# A nanobody on a helicase loader: reading the interface one mutation at a time

Let's begin with the surface our binder covers. It is a patch of helices and connecting loops where exposed aromatic rings and prolines sit among lysines, arginines and acids. A binder here has to satisfy greasy and charged neighbours side by side. The target is a replicative helicase loader/inhibitor from Bacillota, and the binder is a nanobody, a single antibody domain that makes most of its contacts through three loops, CDR1 to CDR3.

Target sequence: MTNEQCQKMLDIIVGVYPSFLNGRDPKIVFRAWYRYLKDSDYEDTMKNLDKWIEENTYPPTIRDIKPWDPYAGLRKQ

Starting binder: EVQLVESGGGLVQPGGSLRLSCAASGVTSDYSGMGWFRQAPGKGREFVATHERRGNTGRTNYADSVKGRFTISRDNAGNSVYLQMNSLRAEDTAVYYCLFDPDIGGSLEESNEYWGQGTQVTVSS

Co-folded model of the target and the binder:
């Protein structure tokens, strides 16, 4: 995902979960999340976020929404 | 040292059903993926179905060629995955491989995937 896509995703999380930032600097939160999500597909990440929001009252962590690539081992062959 | 034990393969007529099972030994995780790939003679491994566990949330995905015929399920402990295969066709003939990834999502690691040895499914009259 791009830098702009990661920011859009975080804006949704902040909008749905008012306590998500919990007084933290938004720039620090963005850097941490982008480090883990920059190489992930935006659409797949957003599908996981939508599922999370439908089923959970608490904000997600990175591992709750980072998409899984079941083909990773096959591509290394 | 994750070990995967697959079972449930066999010979079946077209239109028949089989249920595949796969158990992962010695590992439990609230953030894990399990699923099935298959390999027909002379072809590469192709995606069949996956189940992602993410805390209290689950997600399933299917290949278009099996949607409506195959159902993936997972036990509550998350160590076993099942593939109910209905309305089997000759083109479903393949070795079916169980896939397990004990840590999906939060790691920067490229891959931690484990594969079973495979179970043969043959659909022939």
């Amino acid at each position: 995902m791009t830098n702009e896509q990661c920011q859009k995703m975080l804006d949704i999380i902040v909008g749905v979960y008012p306590s998500f930032l919990n007084g933290r600097d938004p720039k620090i939160v963005f850097r941490a999340w982008y480090r883990y999500l920059k190489d992930s597909d935006y659409e797949d990440t957003m599908k996981n976020l939508d599922k999370w929001i439908e089923e959970n009252t608490y904000p997600p962590t990175i591992r709750d929404i980072k998409p899984w690539d079941p083909y990773a081992g096959l591509r290394k062959q | 040292e994750v070990q995967l034990v697959e079972s449930g393969g066999g010979l079946v007529q077209p239109g028949g059903s089989l249920r595949l099972s796969c158990a992962a030994s010695g590992v439990t995780s609230d953030y894990s993926g399990m699923g099935w790939f298959r390999q027909a003679p002379g072809k590469g491994r192709e995606f069949v179905a996956t189940h992602e566990r993410r805390g209290n949330t689950g997600r399933t995905n299917y290949a278009d060629s099996v949607k409506g015929r195959f159902t993936i399920s997972r036990d509550n402990a998350g160590n076993s995955v099942y593939l109910q295969m209905n309305s089997l066709r000759a083109e479903d003939t393949a070795v079916y491989y169980c896939l397990f990834d004990p840590d999906i999502g939060g790691s920067l690691e490229e891959s931690n995937e484990y594969w079973g040895q495979g179970t043969q499914v043959t659909v022939s009259s």

Residues are numbered straight along each chain, not by an antibody scheme. Everything here is computed, not measured: a model built the complexes, and the binding effects were predicted by scoring those modelled interfaces.

In the starting model, the target's Trp68 and Pro70 are the greasy centre, touched by the binder's Thr50 and Leu99. Binder Tyr31 reaches the target's Arg63 and Asp64 at one side. Binder Phe37, Arg45 and Trp115, all framework residues, lie against the target's Leu74 at the other. This starting binder is our first running best.

## 1. Tyr31, Arg59, Leu99 and Ser111

The first design carries four mutations: phenylalanine in place of Tyr31, tryptophan in place of Arg59, arginine in place of Leu99 and asparagine in place of Ser111. In the binder, Tyr31 (CDR1) rests against the target's Arg63 and Asp64 and hydrogen-bonds to Asp64. Arg59 (CDR2) lies along Lys47 and hydrogen-bonds to Asn48. Leu99 (CDR3) covers Trp68 and Pro70, while Ser111 only grazes Ala72.

It is these four mutations whose consequences for binding are reported here: binding is predicted to worsen, so the starting binder remains the running best. The model finds no placement it trusts, which leaves no new contacts to read. A charged arginine where a leucine met greasy residues may be part of the trouble, but the four cannot be separated.

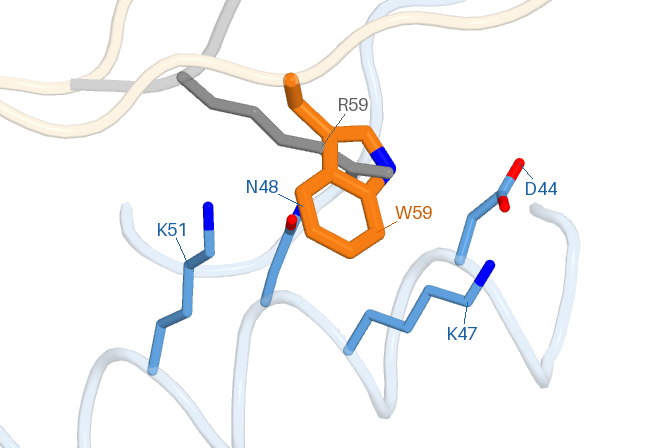
Tryptophan in place of binder Arg59, with the old side chain gray, the new one orange and target residues Asp44, Lys47, Asn48 and Lys51 blue. The close-ups each come from a single predicted structure, whose polar contacts are dashed; some don't hold up in repeat predictions, and the text doesn't count them.

## 2. Arg54

One mutation now: histidine in place of Arg54, in CDR2. The arginine's side chain hydrogen-bonds to the backbone of the target's Arg63 and Lys66.

Logged against the running best, histidine in place of Arg54 reads: predicted better. This design becomes the running best. His54 hydrogen-bonds to the target's Asn48 and to the backbone of Arg63, and rests against Asp64. Nearby, binder Glu52 now hydrogen-bonds to Asn48 and to the backbone of Trp68, and binder Arg59 forms a salt bridge with Asp44. A hydrogen bond from binder Ser107 to Lys66 is lost. Perhaps the smaller side chain lets its neighbours engage more fully.

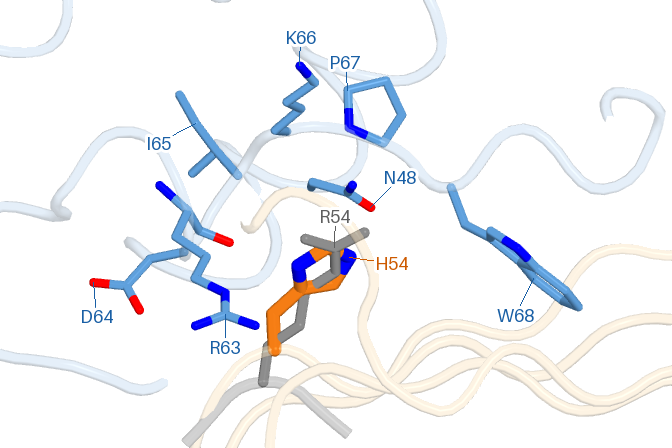
Histidine in place of binder Arg54, near target residues Asn48, Arg63, Asp64, Ile65, Lys66, Pro67 and Trp68.

## 3. Arg59, Gly106 and Glu110

This design has asparagine in place of Arg59, aspartate in place of Gly106 and leucine in place of Glu110. Arg59 pairs with the target's Asp44 and hydrogen-bonds to Asn48, but also sits close to Lys47, a like charge. Gly106 (CDR3) just brushes Arg63. Glu110 (CDR3) forms a salt bridge with Arg75 and lies against Lys76.

It is binding to the target that is assessed for this triple variant, and it is predicted to bind less strongly than the running best, which stays in place. Asn59 keeps the hydrogen bond to Asn48, and binder Thr60 and Asn61 pick up hydrogen bonds to Lys47. Asp106 finds no lasting partner. Leu110 still touches Lys76, but being uncharged it cannot keep the salt bridge, a plausible though unproven cost.

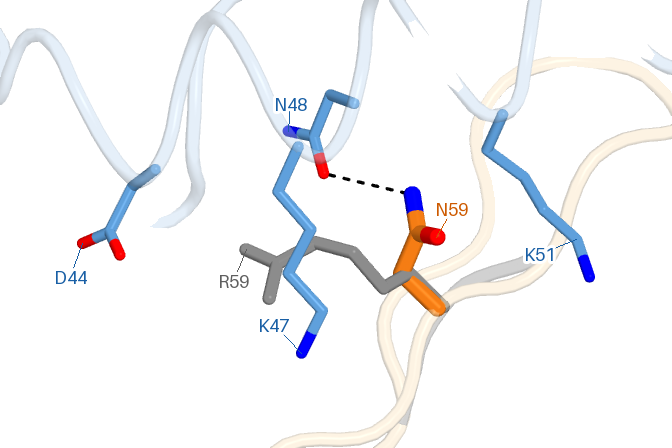
Asparagine in place of binder Arg59, beside target residues Asp44, Lys47, Asn48 and Lys51.

## 4. Glu52

Next comes valine in place of Glu52, in CDR2. The glutamate hydrogen-bonds to the target's Asn48 and to the backbone of Trp68, and also rests against the Trp68 side chain.

Were the binder to take on valine here, the predicted result would be a loss of binding. The running best is unchanged. Val52 still touches Trp68, but both hydrogen bonds are gone, and His54 switches its own from the backbone of Arg63 to that of Lys66. The likely reason is simple: valine's side chain is apolar and cannot hydrogen-bond.

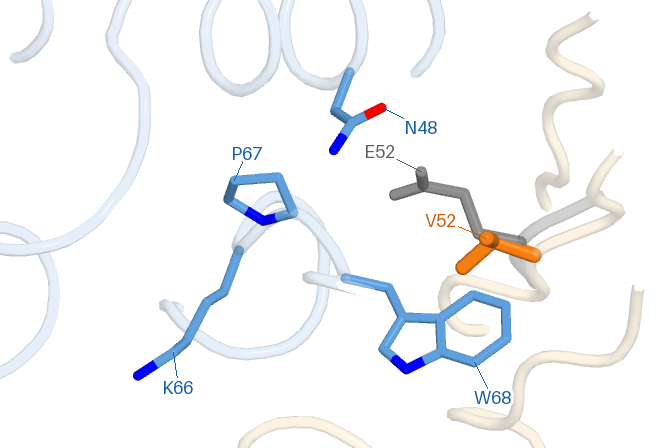
Valine in place of binder Glu52, with target residues Asn48, Lys66, Pro67 and Trp68.

## 5. Ile104

Here we have valine in place of Ile104, in CDR3. The isoleucine rests against the target's Trp68, and its backbone hydrogen-bonds to Arg63.

It is this mutation whose consequences for binding are reported here: binding is predicted to hold, about level with the running best, which we keep. Val104 still covers Trp68. The backbone bond to Arg63 goes, while binder Ser107 gains one to Lys66. Valine is only slightly smaller and just as greasy, which probably explains the small effect.

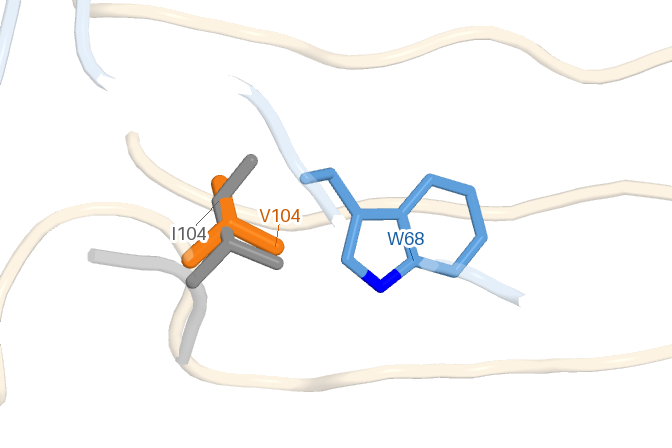
Valine in place of binder Ile104, against target residue Trp68.

## 6. Arg59 again

We return to Arg59, this time with threonine in its place and nothing else changed. The arginine still pairs with the target's Asp44, hydrogen-bonds to Asn48, and crowds Lys47.

In the log, threonine in place of Arg59 against the running best reads: predicted better. It is carried forward as the new running best. Thr59 keeps the hydrogen bond to Asn48. Binder Thr60, through its backbone, and Asn61, through its side chain, now bond to Lys47, while Ile104 loses its backbone bond to Arg63. Relief from the like charge at Lys47 may help. Asparagine removed that charge too, but it came with two other mutations, so the comparison is not clean.

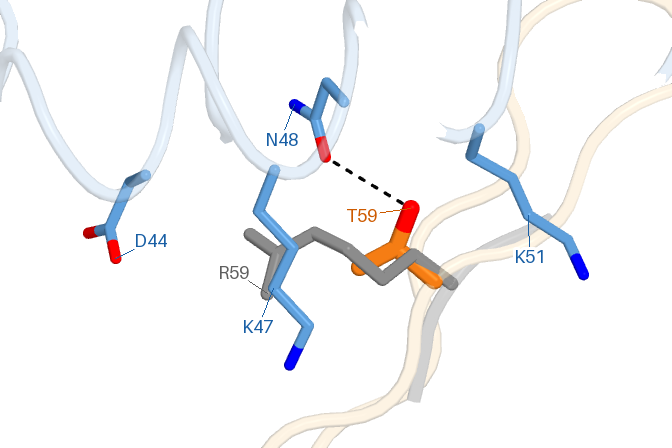
Threonine in place of binder Arg59, beside target residues Asp44, Lys47, Asn48 and Lys51.

## 7. Glu52 in the new background

Valine in place of Glu52 is tried again, now alongside Thr59. As before, the glutamate bonds to the target's Asn48 and the backbone of Trp68, and lies against Trp68.

It is binding to the target that is assessed for the valine variant, and it is predicted to bind much less strongly than the running best, which stands. This time the model gives no trustworthy placement, so no contacts can be compared. The loss again fits an apolar side chain that cannot replace the glutamate's hydrogen bonds. Why it is larger in this background is not clear.

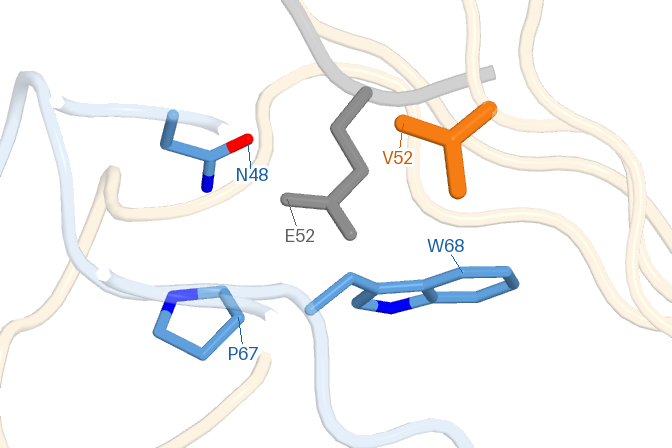
Valine in place of binder Glu52 in the Thr59 background, with target residues Asn48, Pro67 and Trp68.

## 8. Tyr31, Asn56, Asp101 and Leu108

Four mutations: glutamate in place of Tyr31, lysine in place of Asn56, leucine in place of Asp101 and glutamine in place of Leu108. Tyr31 holds the target's Arg63 and Asp64. Binder Asn56 hydrogen-bonds to the target's own Asn56. Asp101 (CDR3) hydrogen-bonds to Trp68 and rests against it, and Leu108 (CDR3) covers Arg35 and Tyr36.

Were the binder to take on all four, the predicted result would be a loss of binding, and the running best stays. Gln108 does find the backbone of Pro67 and Asp69, and binder Phe47 gains contacts with Pro70 and Tyr71. But Leu101 keeps only its packing on Trp68, Lys56 hardly meets Glu55, and Glu31 sits near Asp64. That last pairing sets two negative charges together, a likely penalty within an unseparated group.

## 9. Gly105

A single mutation in CDR3: leucine in place of Gly105. The glycine lightly touches the target's Arg63 and Lys66.

It is this mutation whose consequences for binding are reported here: binding is predicted to worsen, and the running best holds its place. Leu105 actually makes fuller contact with Arg63 and Lys66, and binder Glu109 gains a backbone hydrogen bond to Lys76. What disappears is the salt bridge between binder Asp103 and the target's Arg63. The added bulk may have disturbed that pairing, so more contact is not automatically better.

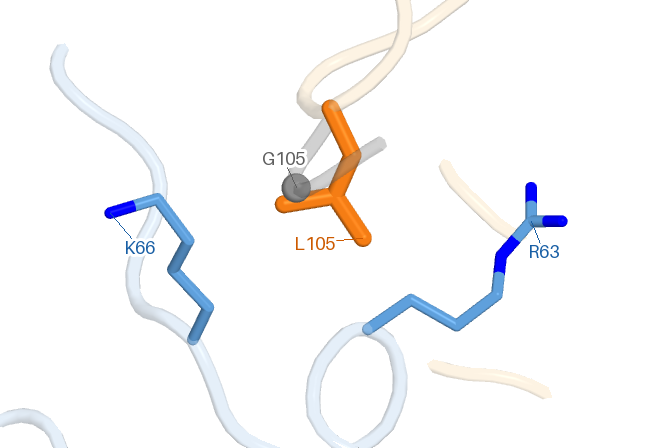
Leucine in place of binder Gly105, with target residues Arg63 and Lys66.

## 10. Thr57, Gly58 and Ser111

Now valine in place of Thr57, tyrosine in place of Gly58 and tyrosine in place of Ser111. Thr57 (CDR2) rests against the target's Lys51, Trp52 and Glu55. Gly58 (CDR2) is only just in reach of Lys51, and Ser111 of Ala72 and Lys76.

In the log, this trio against the running best reads: predicted worse. We carry nothing forward. Yet Val57 keeps all its neighbours, Tyr58 gains a backbone hydrogen bond to Lys51, and Tyr111 settles against Ala72 and Lys76. These contacts do not explain the loss.

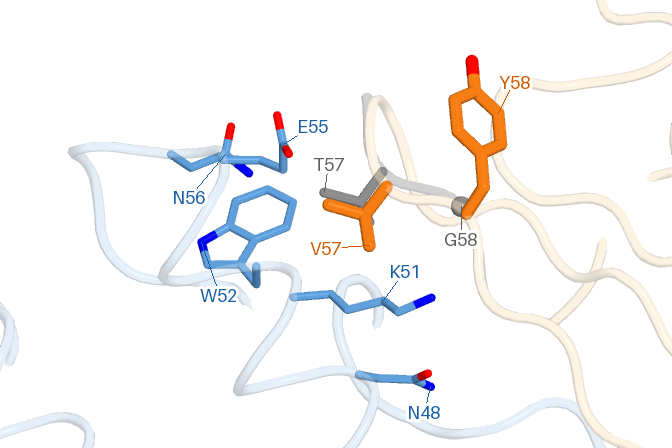
Valine in place of binder Thr57 and tyrosine in place of Gly58, near target residues Asn48, Lys51, Trp52, Glu55 and Asn56.

## 11. Met34, Glu52 and Asp101

This design puts isoleucine in place of Met34, leucine in place of Glu52 and methionine in place of Asp101. Met34 (CDR1) barely meets the target's Trp68. Glu52 and Asp101 both hydrogen-bond at Trp68 and rest against it, and Glu52 also bonds to Asn48.

It is binding to the target that is assessed for this variant, and it is predicted to bind much less strongly than the running best, which is kept. No reliable placement emerges. Two acids have become apolar side chains, so their hydrogen bonds cannot form, and that may be the main cost.

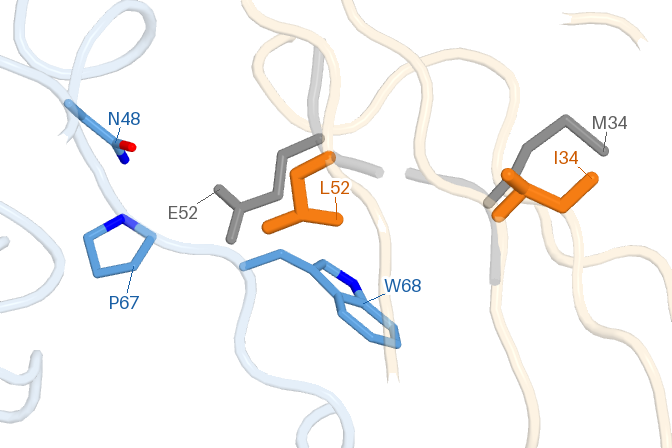
Leucine in place of binder Glu52 and isoleucine in place of Met34, with target residues Asn48, Pro67 and Trp68.

## 12. Tyr31 alone

Glutamine in place of Tyr31 is the only mutation here. The tyrosine rests against the target's Arg63 and Asp64 and hydrogen-bonds to Asp64.

Were the binder to take on this glutamine, the predicted result would be a loss of binding. The running best remains. Gln31 still touches Arg63 and still hydrogen-bonds to Asp64, but no longer packs against Asp64. Since the polar contact survives, the missing aromatic ring is the probable reason.

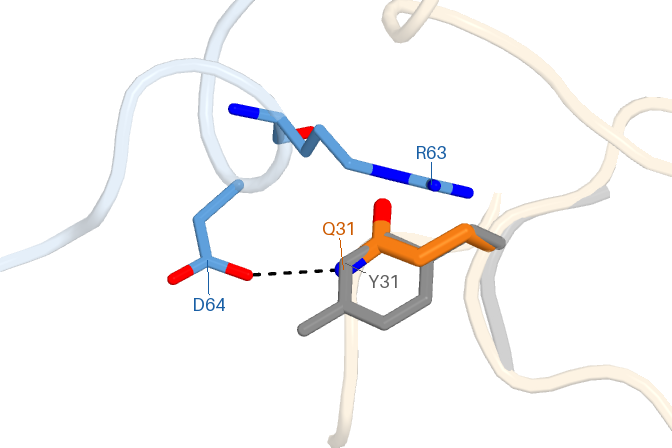
Glutamine in place of binder Tyr31, with target residues Arg63 and Asp64.

## 13. Gly55, Gly58 and Ile104

Three mutations: arginine in place of Gly55, tyrosine in place of Gly58 and phenylalanine in place of Ile104. Gly55 (CDR2) has no lasting contact with the target, Gly58 brushes Lys51, and Ile104 covers Trp68.

It is this trio whose consequences for binding are reported here: binding is predicted to improve, and the design becomes the running best. Arg55 rests against the target's Trp52 and forms a salt bridge with Asp64. Phe104 keeps Trp68 covered and adds a backbone hydrogen bond to Arg63. Tyr58 still does little, and His54 now touches Ile65. Opposite charges meeting at Asp64 are a likely benefit, though the three mutations are not separated.

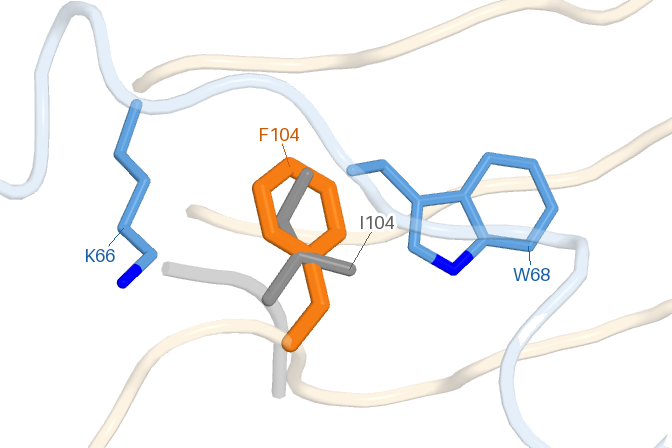
Phenylalanine in place of binder Ile104, with target residues Lys66 and Trp68.

## 14. Asp101

Now glutamate in place of Asp101. The aspartate hydrogen-bonds to the target's Trp68 and rests against it.

In the log, this mutation against the running best reads: predicted equivalent, or close to it. The running best keeps its aspartate. Glu101 makes the same two contacts with Trp68. Both side chains carry the same acid group, so the longer one can plausibly do the same job.

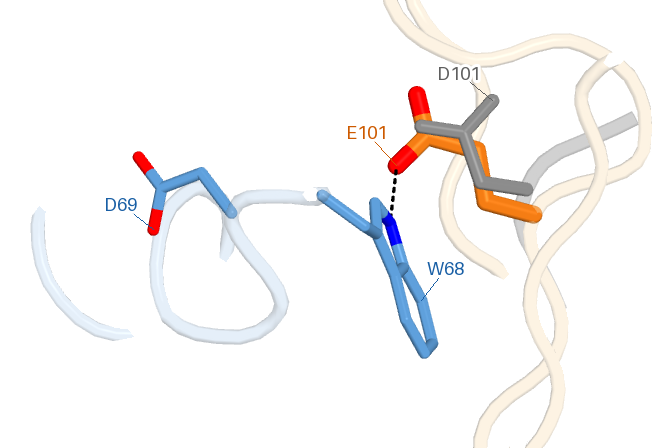
Glutamate in place of binder Asp101, with target residues Trp68 and Asp69.

## 15. Tyr31, Gly33, Phe104 and Gly105

The mutations are tryptophan in place of Tyr31, aspartate in place of Gly33, tyrosine in place of Phe104 and methionine in place of Gly105. Tyr31 holds the target's Arg63 and Asp64. Gly33 (CDR1) skims Trp68, Phe104 covers Trp68 and bonds to Arg63 through its backbone, and Gly105 skims Arg63.

It is binding to the target that is assessed for this variant, and it is predicted to bind much less strongly than the running best, which we retain. The model commits to no pose. Added bulk at several close-fitting positions may be to blame, but no single mutation can be named.

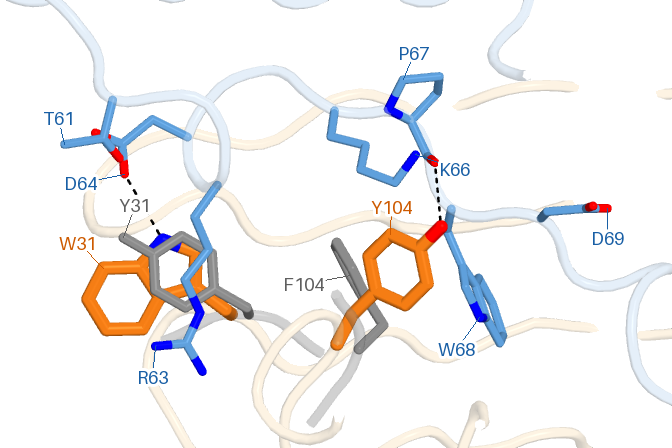
Tyrosine in place of binder Phe104 and tryptophan in place of Tyr31, near target residues Thr61, Arg63, Asp64, Lys66, Pro67, Trp68 and Asp69.

## 16. Met34, Glu52, Phe104 and Leu108

Three tryptophans arrive, in place of Met34, Glu52 and Phe104, with aspartate in place of Leu108. Met34 grazes the target's Trp68, Glu52 bonds to Asn48 and Trp68, Phe104 covers Trp68, and Leu108 rests against Tyr36.

Were the binder to take on these four, the predicted result would be a large loss of binding. The running best is untouched. Again there is no pose to trust. Three large rings around one target tryptophan may simply be too much bulk, though the lost glutamate could matter as much.

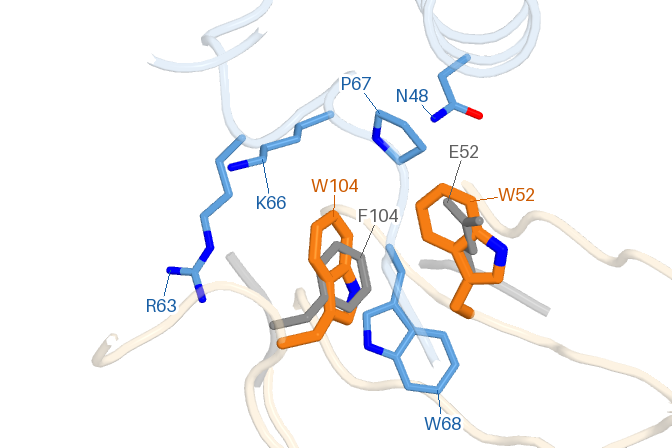
Tryptophan in place of binder Glu52 and of Phe104, with target residues Asn48, Arg63, Lys66, Pro67 and Trp68.

## 17. Thr57, Asp101, Ser111 and Glu113

Valine in place of Thr57, glutamate in place of Asp101, tyrosine in place of Ser111 and glutamine in place of Glu113. Thr57 rests against the target's Lys51 and Trp52, and Asp101 bonds to Trp68. Ser111 has no steady partner, and Glu113 (CDR3) lies against Pro70.

It is these four mutations whose consequences for binding are reported here: binding is predicted to improve, and this design is the new running best. Tyr111 now covers Ala72, Gly73 and Lys76. Gln113 hydrogen-bonds to the backbone of Asp69 and Gly73. Val57 adds Glu55 to its neighbours, and Glu101 repeats the aspartate's contacts. His54 and Thr59 each give up a packing contact. The new contacts at 111 and 113 are the likeliest source, but they were not tested alone.

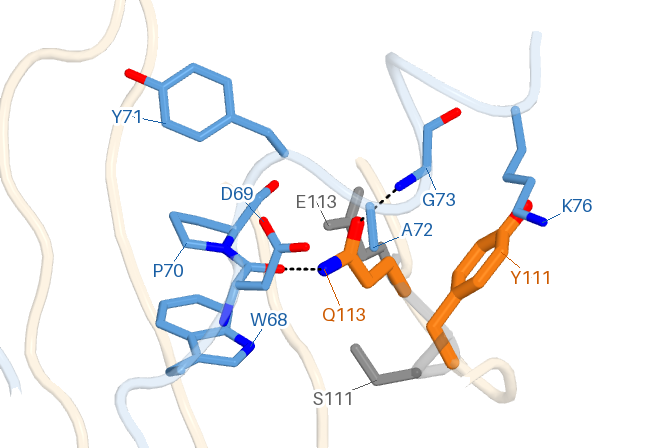
Glutamine in place of binder Glu113 and tyrosine in place of Ser111, near target residues Trp68, Asp69, Pro70, Tyr71, Ala72, Gly73 and Lys76.

## 18. Tyr31, Gly33, Arg55 and Leu99

Aspartate in place of Tyr31, tryptophan in place of Gly33, tyrosine in place of Arg55 and tyrosine in place of Leu99. Tyr31 and Arg55 both engage the target's Asp64, Arg55 through a salt bridge. Gly33 skims Trp68, and Leu99 covers Trp68 and Pro70.

In the log, this set against the running best reads: predicted far worse. The running best carries on. No confident arrangement is found. At Asp64 the binder loses a positive charge and gains a negative one nearby, a plausible cause among four.

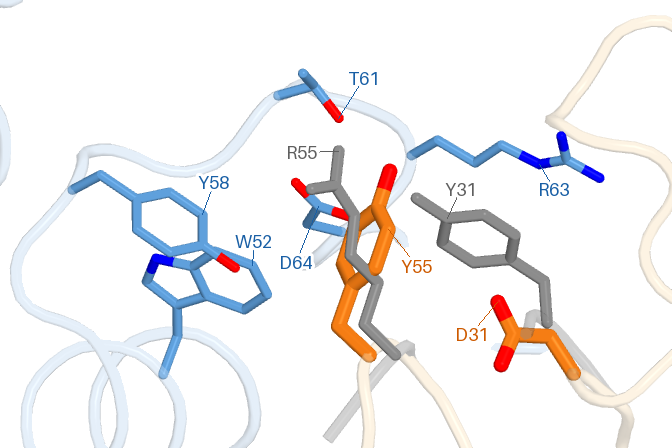
Tyrosine in place of binder Arg55 and aspartate in place of Tyr31, the variant laid onto the earlier design's pose, with target residues Trp52, Tyr58, Thr61, Arg63 and Asp64.

## 19. Arg55, Phe104, Gly106 and Tyr111

Asparagine in place of Arg55, leucine in place of Phe104, asparagine in place of Gly106 and threonine in place of Tyr111. Arg55 pairs with the target's Asp64 and rests against Trp52. Phe104 covers Trp68, Gly106 brushes Arg63, and Tyr111 covers Ala72, Gly73 and Lys76.

It is binding to the target that is assessed for this variant, and it is predicted to bind less strongly than the running best. Asn106 gains contacts with Tyr36 and Arg63, and Leu104 keeps those of the phenylalanine. But Asn55 retains only Trp52, and Thr111 only Ala72. The uncharged asparagine cannot form the salt bridge with Asp64, which probably contributes.

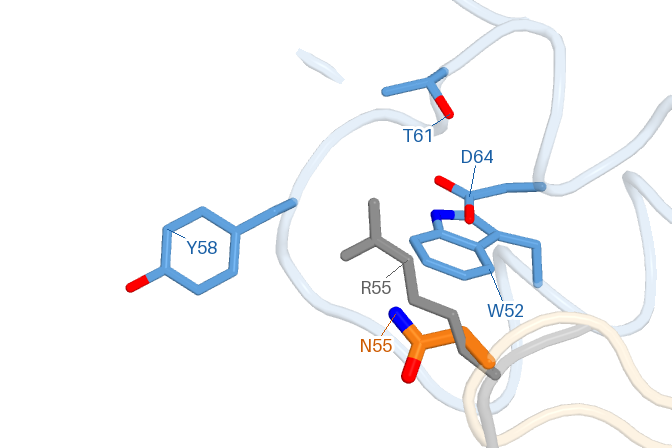
Asparagine in place of binder Arg55, with target residues Trp52, Tyr58, Thr61 and Asp64.

## The design we end with

The overall best is the design from section 17, nine mutations from the start and predicted to bind far more strongly than it.

Final binder: EVQLVESGGGLVQPGGSLRLSCAASGVTSDYSGMGWFRQAPGKGREFVATHERHRNVYTTNYADSVKGRFTISRDNAGNSVYLQMNSLRAEDTAVYYCLFEPDFGGSLEEYNQYWGQGTQVTVSS

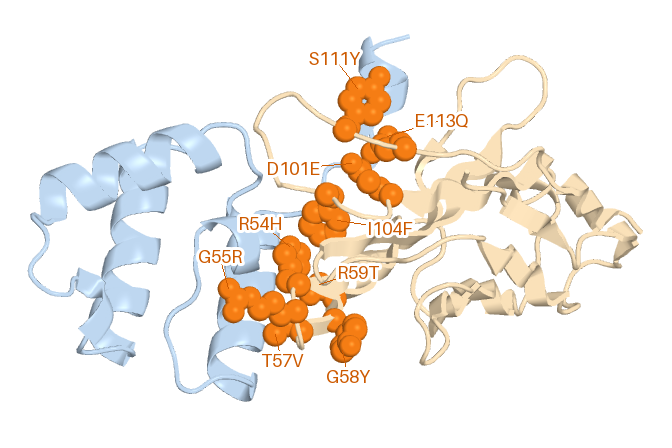
The whole final complex, with the target pale blue, the binder pale orange, and the side chains that differ from the start shown as orange spheres.

## What this target wants from a binder

The predictions favour building around the target's Trp68. Binder position 52 needs a glutamate that can hydrogen-bond to Asn48 and the Trp68 backbone; valine alone lost twice, and leucine and tryptophan lost in groups. Position 101 wants an acid, with aspartate and glutamate about equal. Position 104 wants a greasy side chain: isoleucine and valine came out level, and phenylalanine is in the best design, though never tested alone. Leucine at 99 is best left, since both replacements sat in losing groups.

Around Asp64, keep tyrosine at 31. Glutamine alone was predicted weaker, and every other replacement fell in a losing group. An arginine at 55 suits the same acid, though its evidence comes only from groups. Histidine at 54 and threonine at 59 each helped alone, the latter beside Lys47, where a positive charge seems unwelcome.

At the far edge, tyrosine at 111 and glutamine at 113 look useful together, but their shares are unknown, and tyrosine at 111 also appeared in a losing design.

What to avoid: apolar side chains in place of the hydrogen-bonding acids, negative charge next to Asp64, and bulk at Gly105, where leucine alone was predicted to cost binding. These are computed preferences, and whether any of these designs truly binds remains unknown.